User: The target is PTS system lactose-specific EIIA component: MDTYPDMVSFSILKNARQAKDLAYKALKKAKDGELEEARRLLSISDAACSAAQQAETELLTFDMTGREHVREHSRDHLMSSILATELVHEMVEKYHSEND

The starting nanobody, numbered sequentially, is: EVQLVESGGGLVKPGGSLRLSCAASGFDFSFVRMAWFRQAPGKEREFVSAILLSGSTKYVDSVKGRFTISRDNAKNSLYLQMNSLRAEDTAVYYCAAMPRFSESEDDVDYWGQGTLVTVSS

Predicted structure:
Amino acid sequence: MDTYPDMVSFSILKNARQAKDLAYKALKKAKDGELEEARRLLSISDAACSAAQQAETELLTFDMTGREHVREHSRDHLMSSILATELVHEMVEKYHSEND
Amino acid sequence: EVQLVESGGGLVKPGGSLRLSCAASGFDFSFVRMAWFRQAPGKEREFVSAILLSGSTKYVDSVKGRFTISRDNAKNSLYLQMNSLRAEDTAVYYCAAMPRFSESEDDVDYWGQGTLVTVSS
Repeated sequence: MDTYPDMVSFSILKNARQAKDLAYKALKKAKDGELEEARRLLSISDAACSAAQQAETELLTFDMTGREHVREHSRDHLMSSILATELVHEMVEKYHSEND
Repeated sequence: EVQLVESGGGLVKPGGSLRLSCAASGFDFSFVRMAWFRQAPGKEREFVSAILLSGSTKYVDSVKGRFTISRDNAKNSLYLQMNSLRAEDTAVYYCAAMPRFSESEDDVDYWGQGTLVTVSS
């Protein structure tokens, strides 16, 4: 019974989804000119990304033979969320530069 | 066991070129932002360049247009093409891995041992 690796995989998915949701909210705030709030939301998104990356690193230490789909699923969601957060960071930086 | 191993440093005349490489192992390279820092003798280590997961690149102003960062995720390798080298580029160059992009060395998770670049007449 490998319930611990499943818990780690769930942690990755939960944090990845939170990071992506926060990144989208930050983008909306930036479009509305609320740059300080956008940065605050991105900071929380970054923390969720970091937690998911730490869990993903821990998952690498387990033998996932026969469970490759669980690992691939969590990694795909993590990458999607990291990229979303990264792109929103770039967009917020661009909005800040244009206002100054 | 995380390892970052730089290579490609050496002695070159002003105006010359060098290509630095960094071989990475012991972590999932495709999920990590990679950067180059450098430290001139008697000075603090400073940010040079980074490549983000999206492929976006960042450069300190003094190297823009002269240096090009790239990565090859299939080879777990990071590169820095340095052209039009100047005496002020003389430094030990470090490969750096960070979970989140930052120009601050305090946010780097893993460092290489460094490779020396000397630009001298």

Reply: Every structure and binding effect here is a computational prediction, not a measurement.

User: Binder Leu52 packs against target Glu86, Ser54 hydrogen-bonds to it, and Arg100 forms a salt bridge with target Asp46. What does Leu52→Arg + Ser54→Asn + Arg100→Ser do to binding?

Reply: It impairs predicted binding, so the start remains our reference, the best design so far. No reliable pose emerges, and no single edit can be blamed.

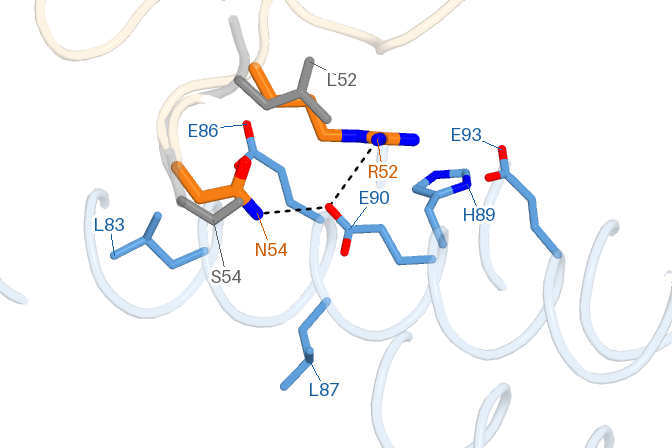
Leu52→Arg + Ser54→Asn near target Glu86 and Glu90, with old side chains gray, new ones orange and target residues blue. Throughout, dashed lines are the polar contacts of just the one model drawn; the text goes by what most predictions agree on, which may be fewer bonds.

User: Binder Arg33 forms a salt bridge with target Glu86. Would Arg33→Trp outcompete the reference?

Reply: No, it is predicted to lose. Its placement is uncertain, but neutral tryptophan cannot replace the charge pairing.

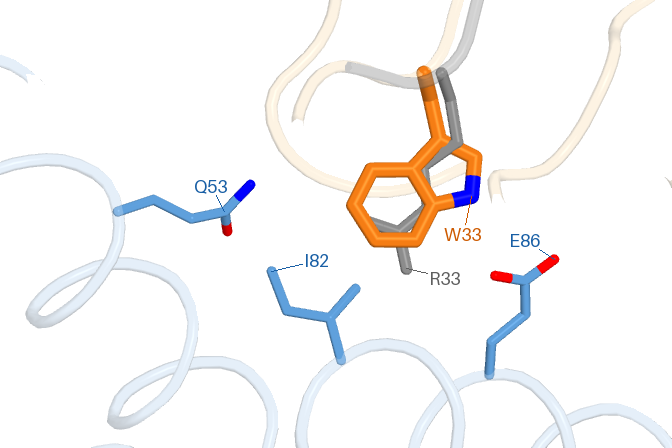
Arg33→Trp near target Gln53, Ile82 and Glu86.

User: Binder Phe31 lies against target Glu56, Arg75, Leu78 and Met79, while Ser54 bonds to target Glu86. Does Phe31→Met + Ser54→Tyr reduce affinity?

Reply: Yes, predicted affinity decreases. Without a dependable structure, crowding by tyrosine is only a guess.

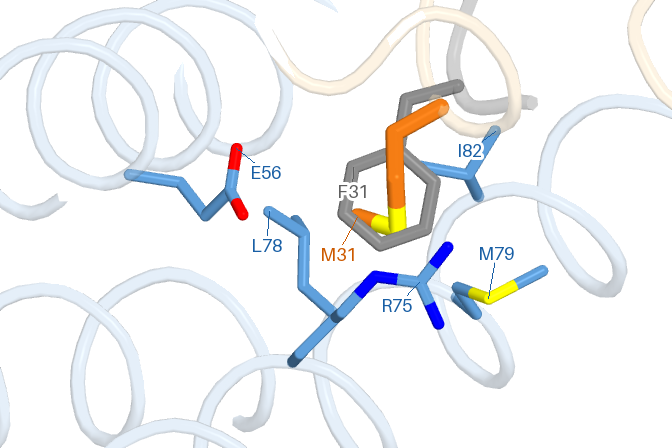
Phe31→Met near target Arg75, Leu78 and Met79.

User: Binder Ser30 grazes target Arg75 and Met79, Leu52 meets target Glu86, and Leu53 meets target Ile82. Is Ser30→Tyr + Leu52→Lys + Leu53→Tyr at least as good as the reference?

Reply: No, it is predicted to fall short. The pose is unresolved, though the added rings may be too bulky.

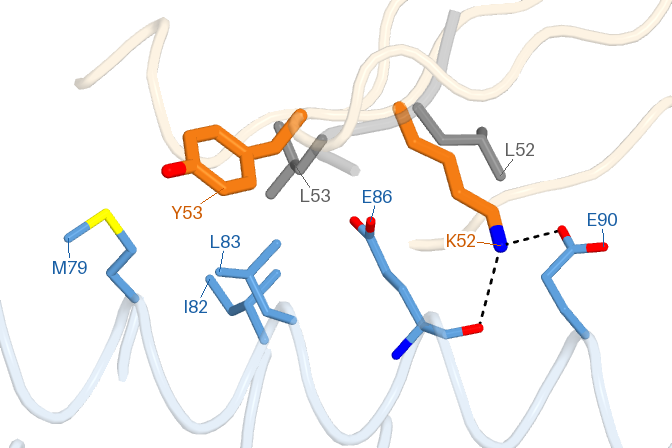
Leu52→Lys + Leu53→Tyr near target Ile82 and Glu86.

User: Binder Leu53 also bonds to target Glu86 through its backbone. How does Leu53→His affect binding?

Reply: It impairs modelled binding, leaving no trustworthy pose. A polar ring probably suits the greasy surface around target Ile82 poorly.

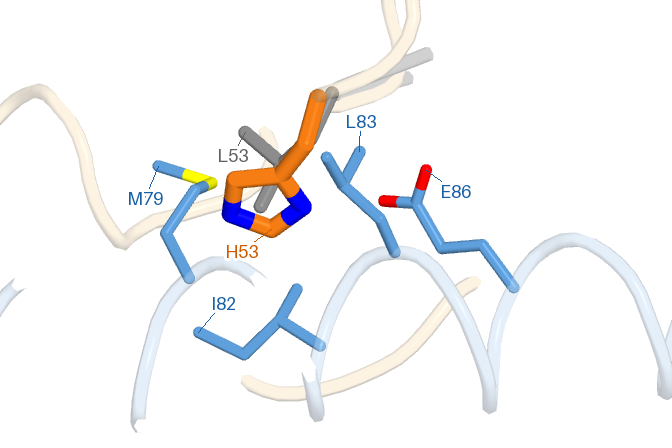
Leu53→His near target Met79, Ile82 and Leu83.

User: Binder Phe31 covers target Leu78 and Met79, while Arg33 and Lys58 pair with target Glu86 and Glu90. Would Phe31→His + Arg33→Met + Lys58→Ser outcompete the reference?

Reply: No, it is expected to lose badly. It cannot be placed reliably, but sacrificing hydrophobic character and salt bridges together could explain the drop.

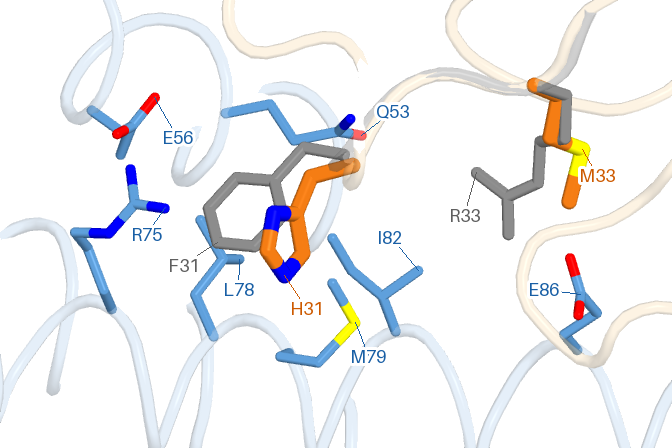
Phe31→His + Arg33→Met, laid onto the reference pose, near target Met79 and Glu86.

User: Binder Asp28 pairs with target Arg75 but sits near target Glu56, and Pro99 skims target Gln53. Does Asp28→Thr + Pro99→Phe reduce affinity?

Reply: No, predicted affinity increases, and this mutant becomes the reference. Thr28 hydrogen-bonds to target Glu56 and Arg75, and Phe99 covers target Ser50, Gln53 and Gln54. Relieved charge repulsion, added packing or both may help, even though binder Lys58 loses its salt bridge.

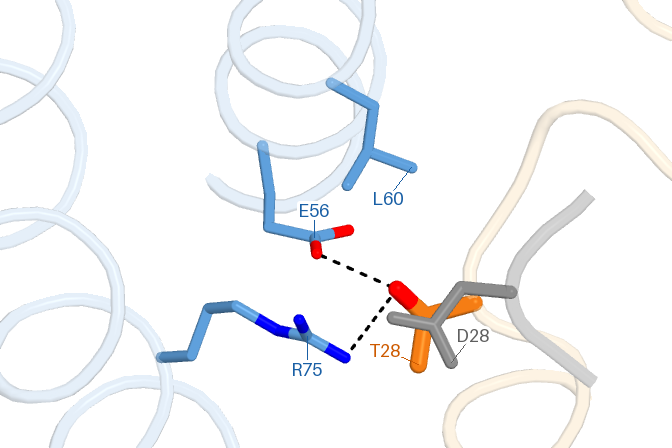
Asp28→Thr near target Glu56, Leu60 and Arg75.

User: With binder Phe99 covering target Ser50, Gln53 and Gln54, does Phe99→Arg at least equal the reference?

Reply: Yes, it roughly matches it in the predictions, and Phe99 stays. Arginine hydrogen-bonds to target Ser50 and lies along both glutamines, so its long chain apparently substitutes for the ring.

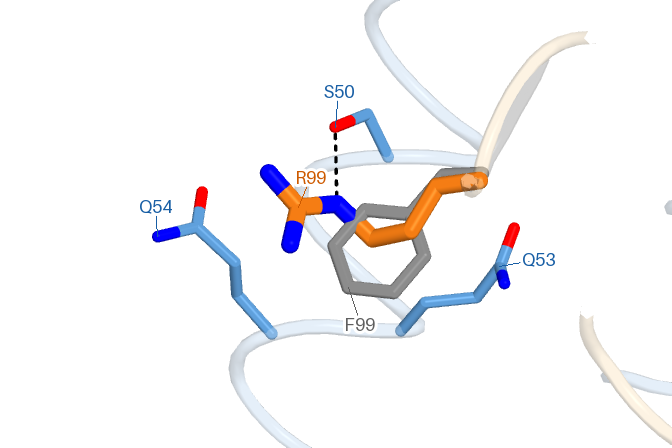
Phe99→Arg near target Ser50, Gln53 and Gln54.

User: Binder Phe31 now touches target Glu56, Leu78, Met79 and Ile82. What does Phe31→Leu do to binding?

Reply: It improves predicted binding and is carried forward. Leucine keeps the backbone bond to target Gln53 and contacts target Glu56, Arg75 and Met79. The smaller hydrophobe may settle more easily here.

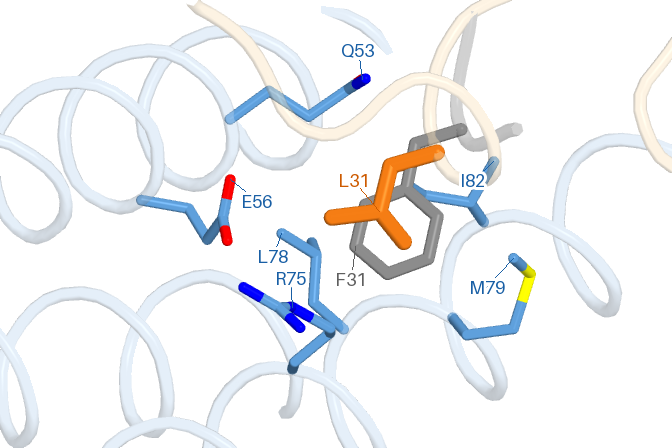
Phe31→Leu near target Glu56, Arg75 and Met79.

User: Binder Gly26 brushes target Thr57 and Leu60, Thr28 bonds to target Glu56, and Leu52 touches target Glu86. Would Gly26→Met + Thr28→Trp + Leu52→His outcompete the reference?

Reply: No, it is predicted to lose by a wide margin, with no convincing pose. Lost loop flexibility or a lost hydrogen bond might contribute, but the edits cannot be separated.

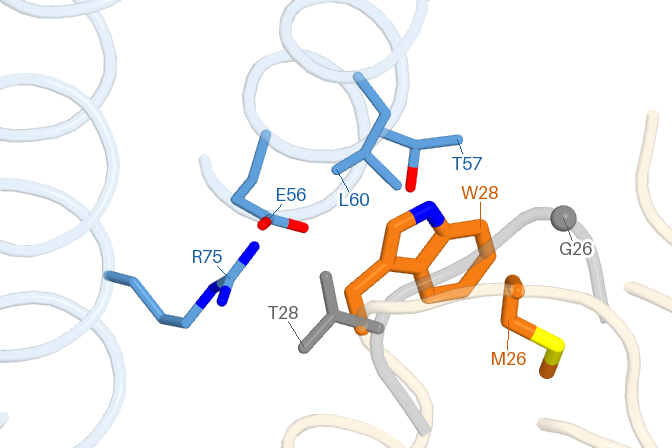
Gly26→Met + Thr28→Trp, laid onto the reference pose, near target Glu56 and Leu60.

User: Besides bonding to target Glu56, binder Thr28 rests against target Arg75. Does Thr28→Gln reduce affinity?

Reply: Yes, computed affinity decreases. Glutamine touches target Glu56, Leu60 and Arg75 without the hydrogen bond, suggesting that threonine's short reach places its polar group better.

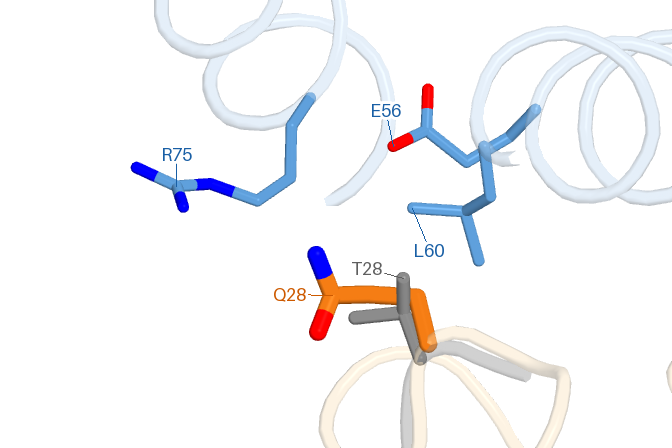
Thr28→Gln near target Glu56, Leu60 and Arg75.

User: Binder Leu53 leans on target Ile82. I need to match the reference, so does Leu53→Val clear that bar?

Reply: Yes, it is predicted to surpass the reference and replaces it. Valine contacts target Met79, Ile82 and Leu83, retaining the backbone bond to target Glu86. Its compact, branched shape probably fits this hydrophobic patch more closely.

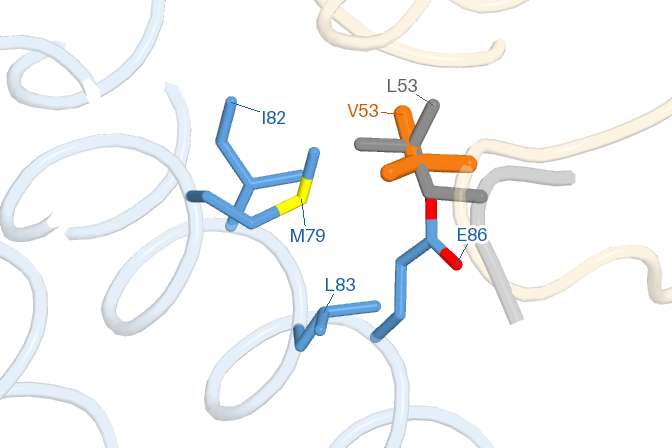
Leu53→Val near target Met79, Ile82 and Leu83.

User: Binder Ser56 hydrogen-bonds to target Glu90, and Phe99 spans target Ser50, Gln53 and Gln54. How does Ser56→Glu + Phe99→Ser affect binding?

Reply: It impairs predicted binding. The new glutamate puts negative charge beside target Glu90, while Ser99 bonds to target Ser50 but loses both glutamines. Either repulsion or reduced packing could be responsible.

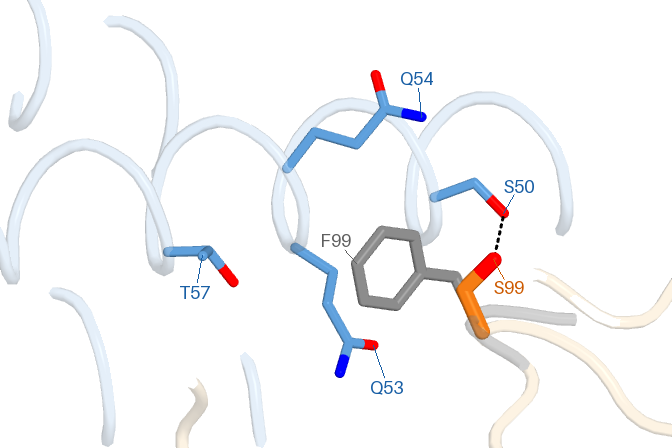
Phe99→Ser near target Ser50, Gln53 and Gln54.

User: Binder Arg100 makes a salt bridge with target Asp46. Would Arg100→Tyr outcompete the reference?

Reply: No, it is expected to lose. Tyrosine still touches target Asp46, so the missing positive charge is the likely cost.

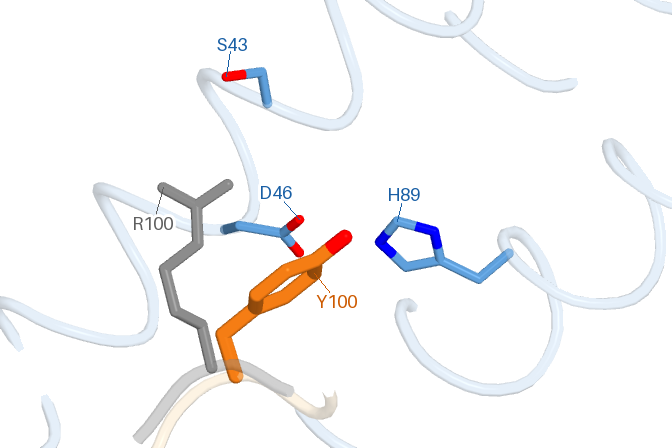
Arg100→Tyr near target Ser43, Asp46 and His89.

User: Does Arg100→Trp, replacing that same partner of target Asp46, reduce affinity?

Reply: Yes, modelled affinity falls. Tryptophan reaches target Asp46 and Ser50, but extra packing apparently cannot make up for the salt bridge.

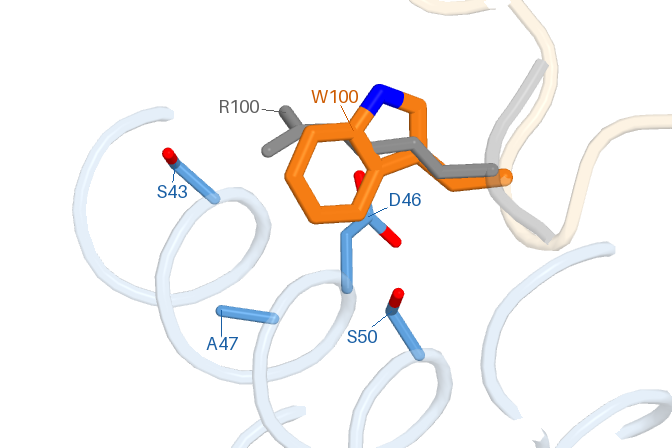
Arg100→Trp near target Asp46, Ala47 and Ser50.

User: Binder Phe27 grazes target Thr57 and Leu60, Leu52 touches target Glu86, and Glu103 has no lasting contact. Does Phe27→Leu + Leu52→Ile + Glu103→Trp at least match the reference?

Reply: Yes, it surpasses it in the predictions, and all three edits are kept. Their own contacts hardly change and do not explain the gain. The effect may be indirect: binder Arg100 now touches target Ala47, while binder Phe101 gains a backbone bond to target Asp46 and packing against target Glu86.

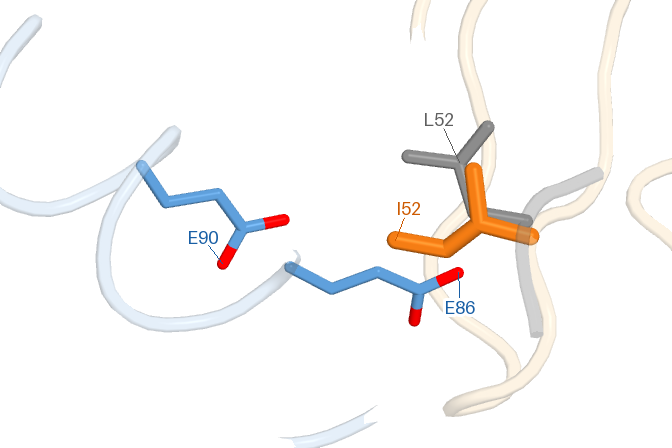
Leu52→Ile near target Glu86 and Glu90.

User: Binder Ser30 only brushes target Met79. What does Ser30→Ile do to binding?

Reply: It has essentially no predicted effect, so Ser30 stays. Isoleucine does rest against target Met79, but that contact seems to add little.

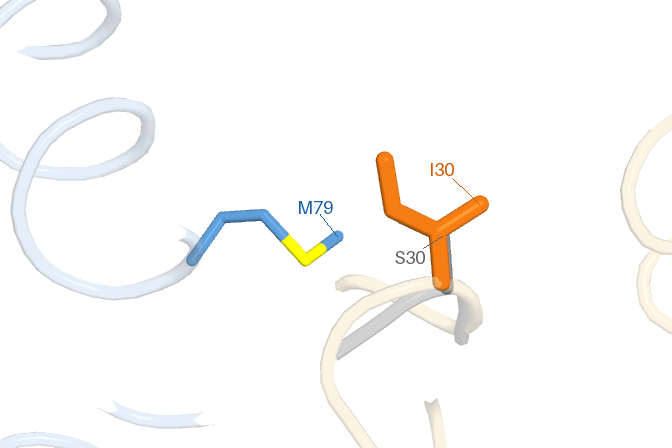
Ser30→Ile beside target Met79.

User: Binder Arg33 both packs and pairs with target Glu86. Would Arg33→Gln outcompete the reference?

Reply: No, it is predicted to lose heavily. Glutamine holds no stable contact, and binder Leu31 loses target Arg75 and Leu78. The salt bridge may therefore help seat the whole loop.

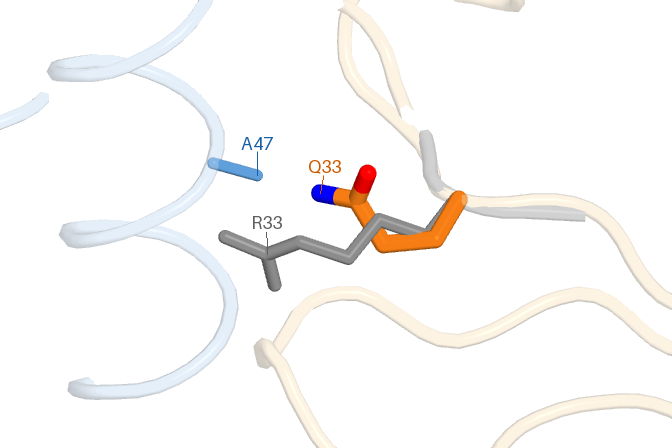
Arg33→Gln, with the reference binder laid onto the mutant's pose and target Ala47 drawn.

User: Binder Ile52 touches target Glu86, Phe99 covers target Ser50, Gln53 and Gln54, and Phe101 meets target Glu86 and His89. Does Ile52→Leu + Phe99→Arg + Phe101→Tyr reduce affinity?

Reply: No, predicted affinity holds about steady, and the reference stays. Arg99 hydrogen-bonds to target Ser50, while binder Leu52, Lys58 and Tyr101 gain contacts with target Glu90. The new polar bonds may merely repay the cost of displacing water.

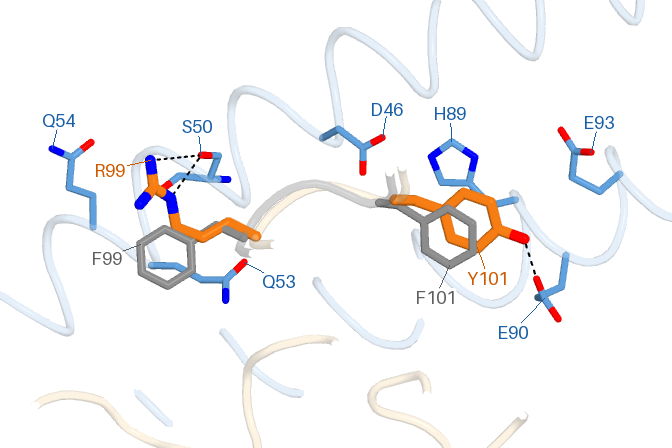
Phe99→Arg + Phe101→Tyr near target Ser50, His89 and Glu90.

User: Which design is best overall, and what does this target want?

Reply: The best carries Phe27→Leu + Asp28→Thr + Phe31→Leu + Leu52→Ile + Leu53→Val + Pro99→Phe + Glu103→Trp. It has a confidently modelled interface and is predicted to bind far better than the start: EVQLVESGGGLVKPGGSLRLSCAASGLTFSLVRMAWFRQAPGKEREFVSAIIVSGSTKYVDSVKGRFTISRDNAKNSLYLQMNSLRAEDTAVYYCAAMFRFSWSEDDVDYWGQGTLVTVSS

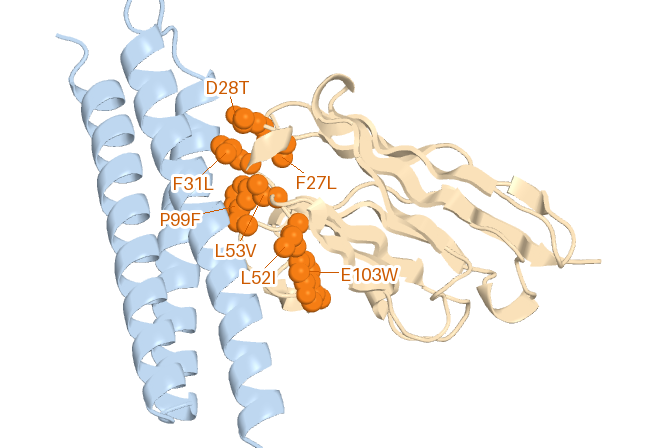
The final complex, with the target pale blue, the binder pale orange and side chains that differ from the start as orange spheres.

The predictions favor arginines at binder positions 33 and 100, pairing with target Glu86 and Asp46. They favor modest aliphatic side chains, leucine at 31 and valine at 53, over the patch around target Met79 and Ile82. Small hydroxyl residues at binder positions 28, 54 and 56 supply hydrogen bonds to target Glu56, Glu86 and Glu90. Binder position 99 seems to need enough size to cover target Ser50 and Gln53, with phenylalanine and arginine serving about equally.

They disfavor neutral replacements for Arg33 or Arg100, histidine at 53 and glutamine at 28. Less certainly, since the evidence comes from combined edits, they argue against bulky rings at 28, 53 or 54 and acidic side chains beside the target's glutamates.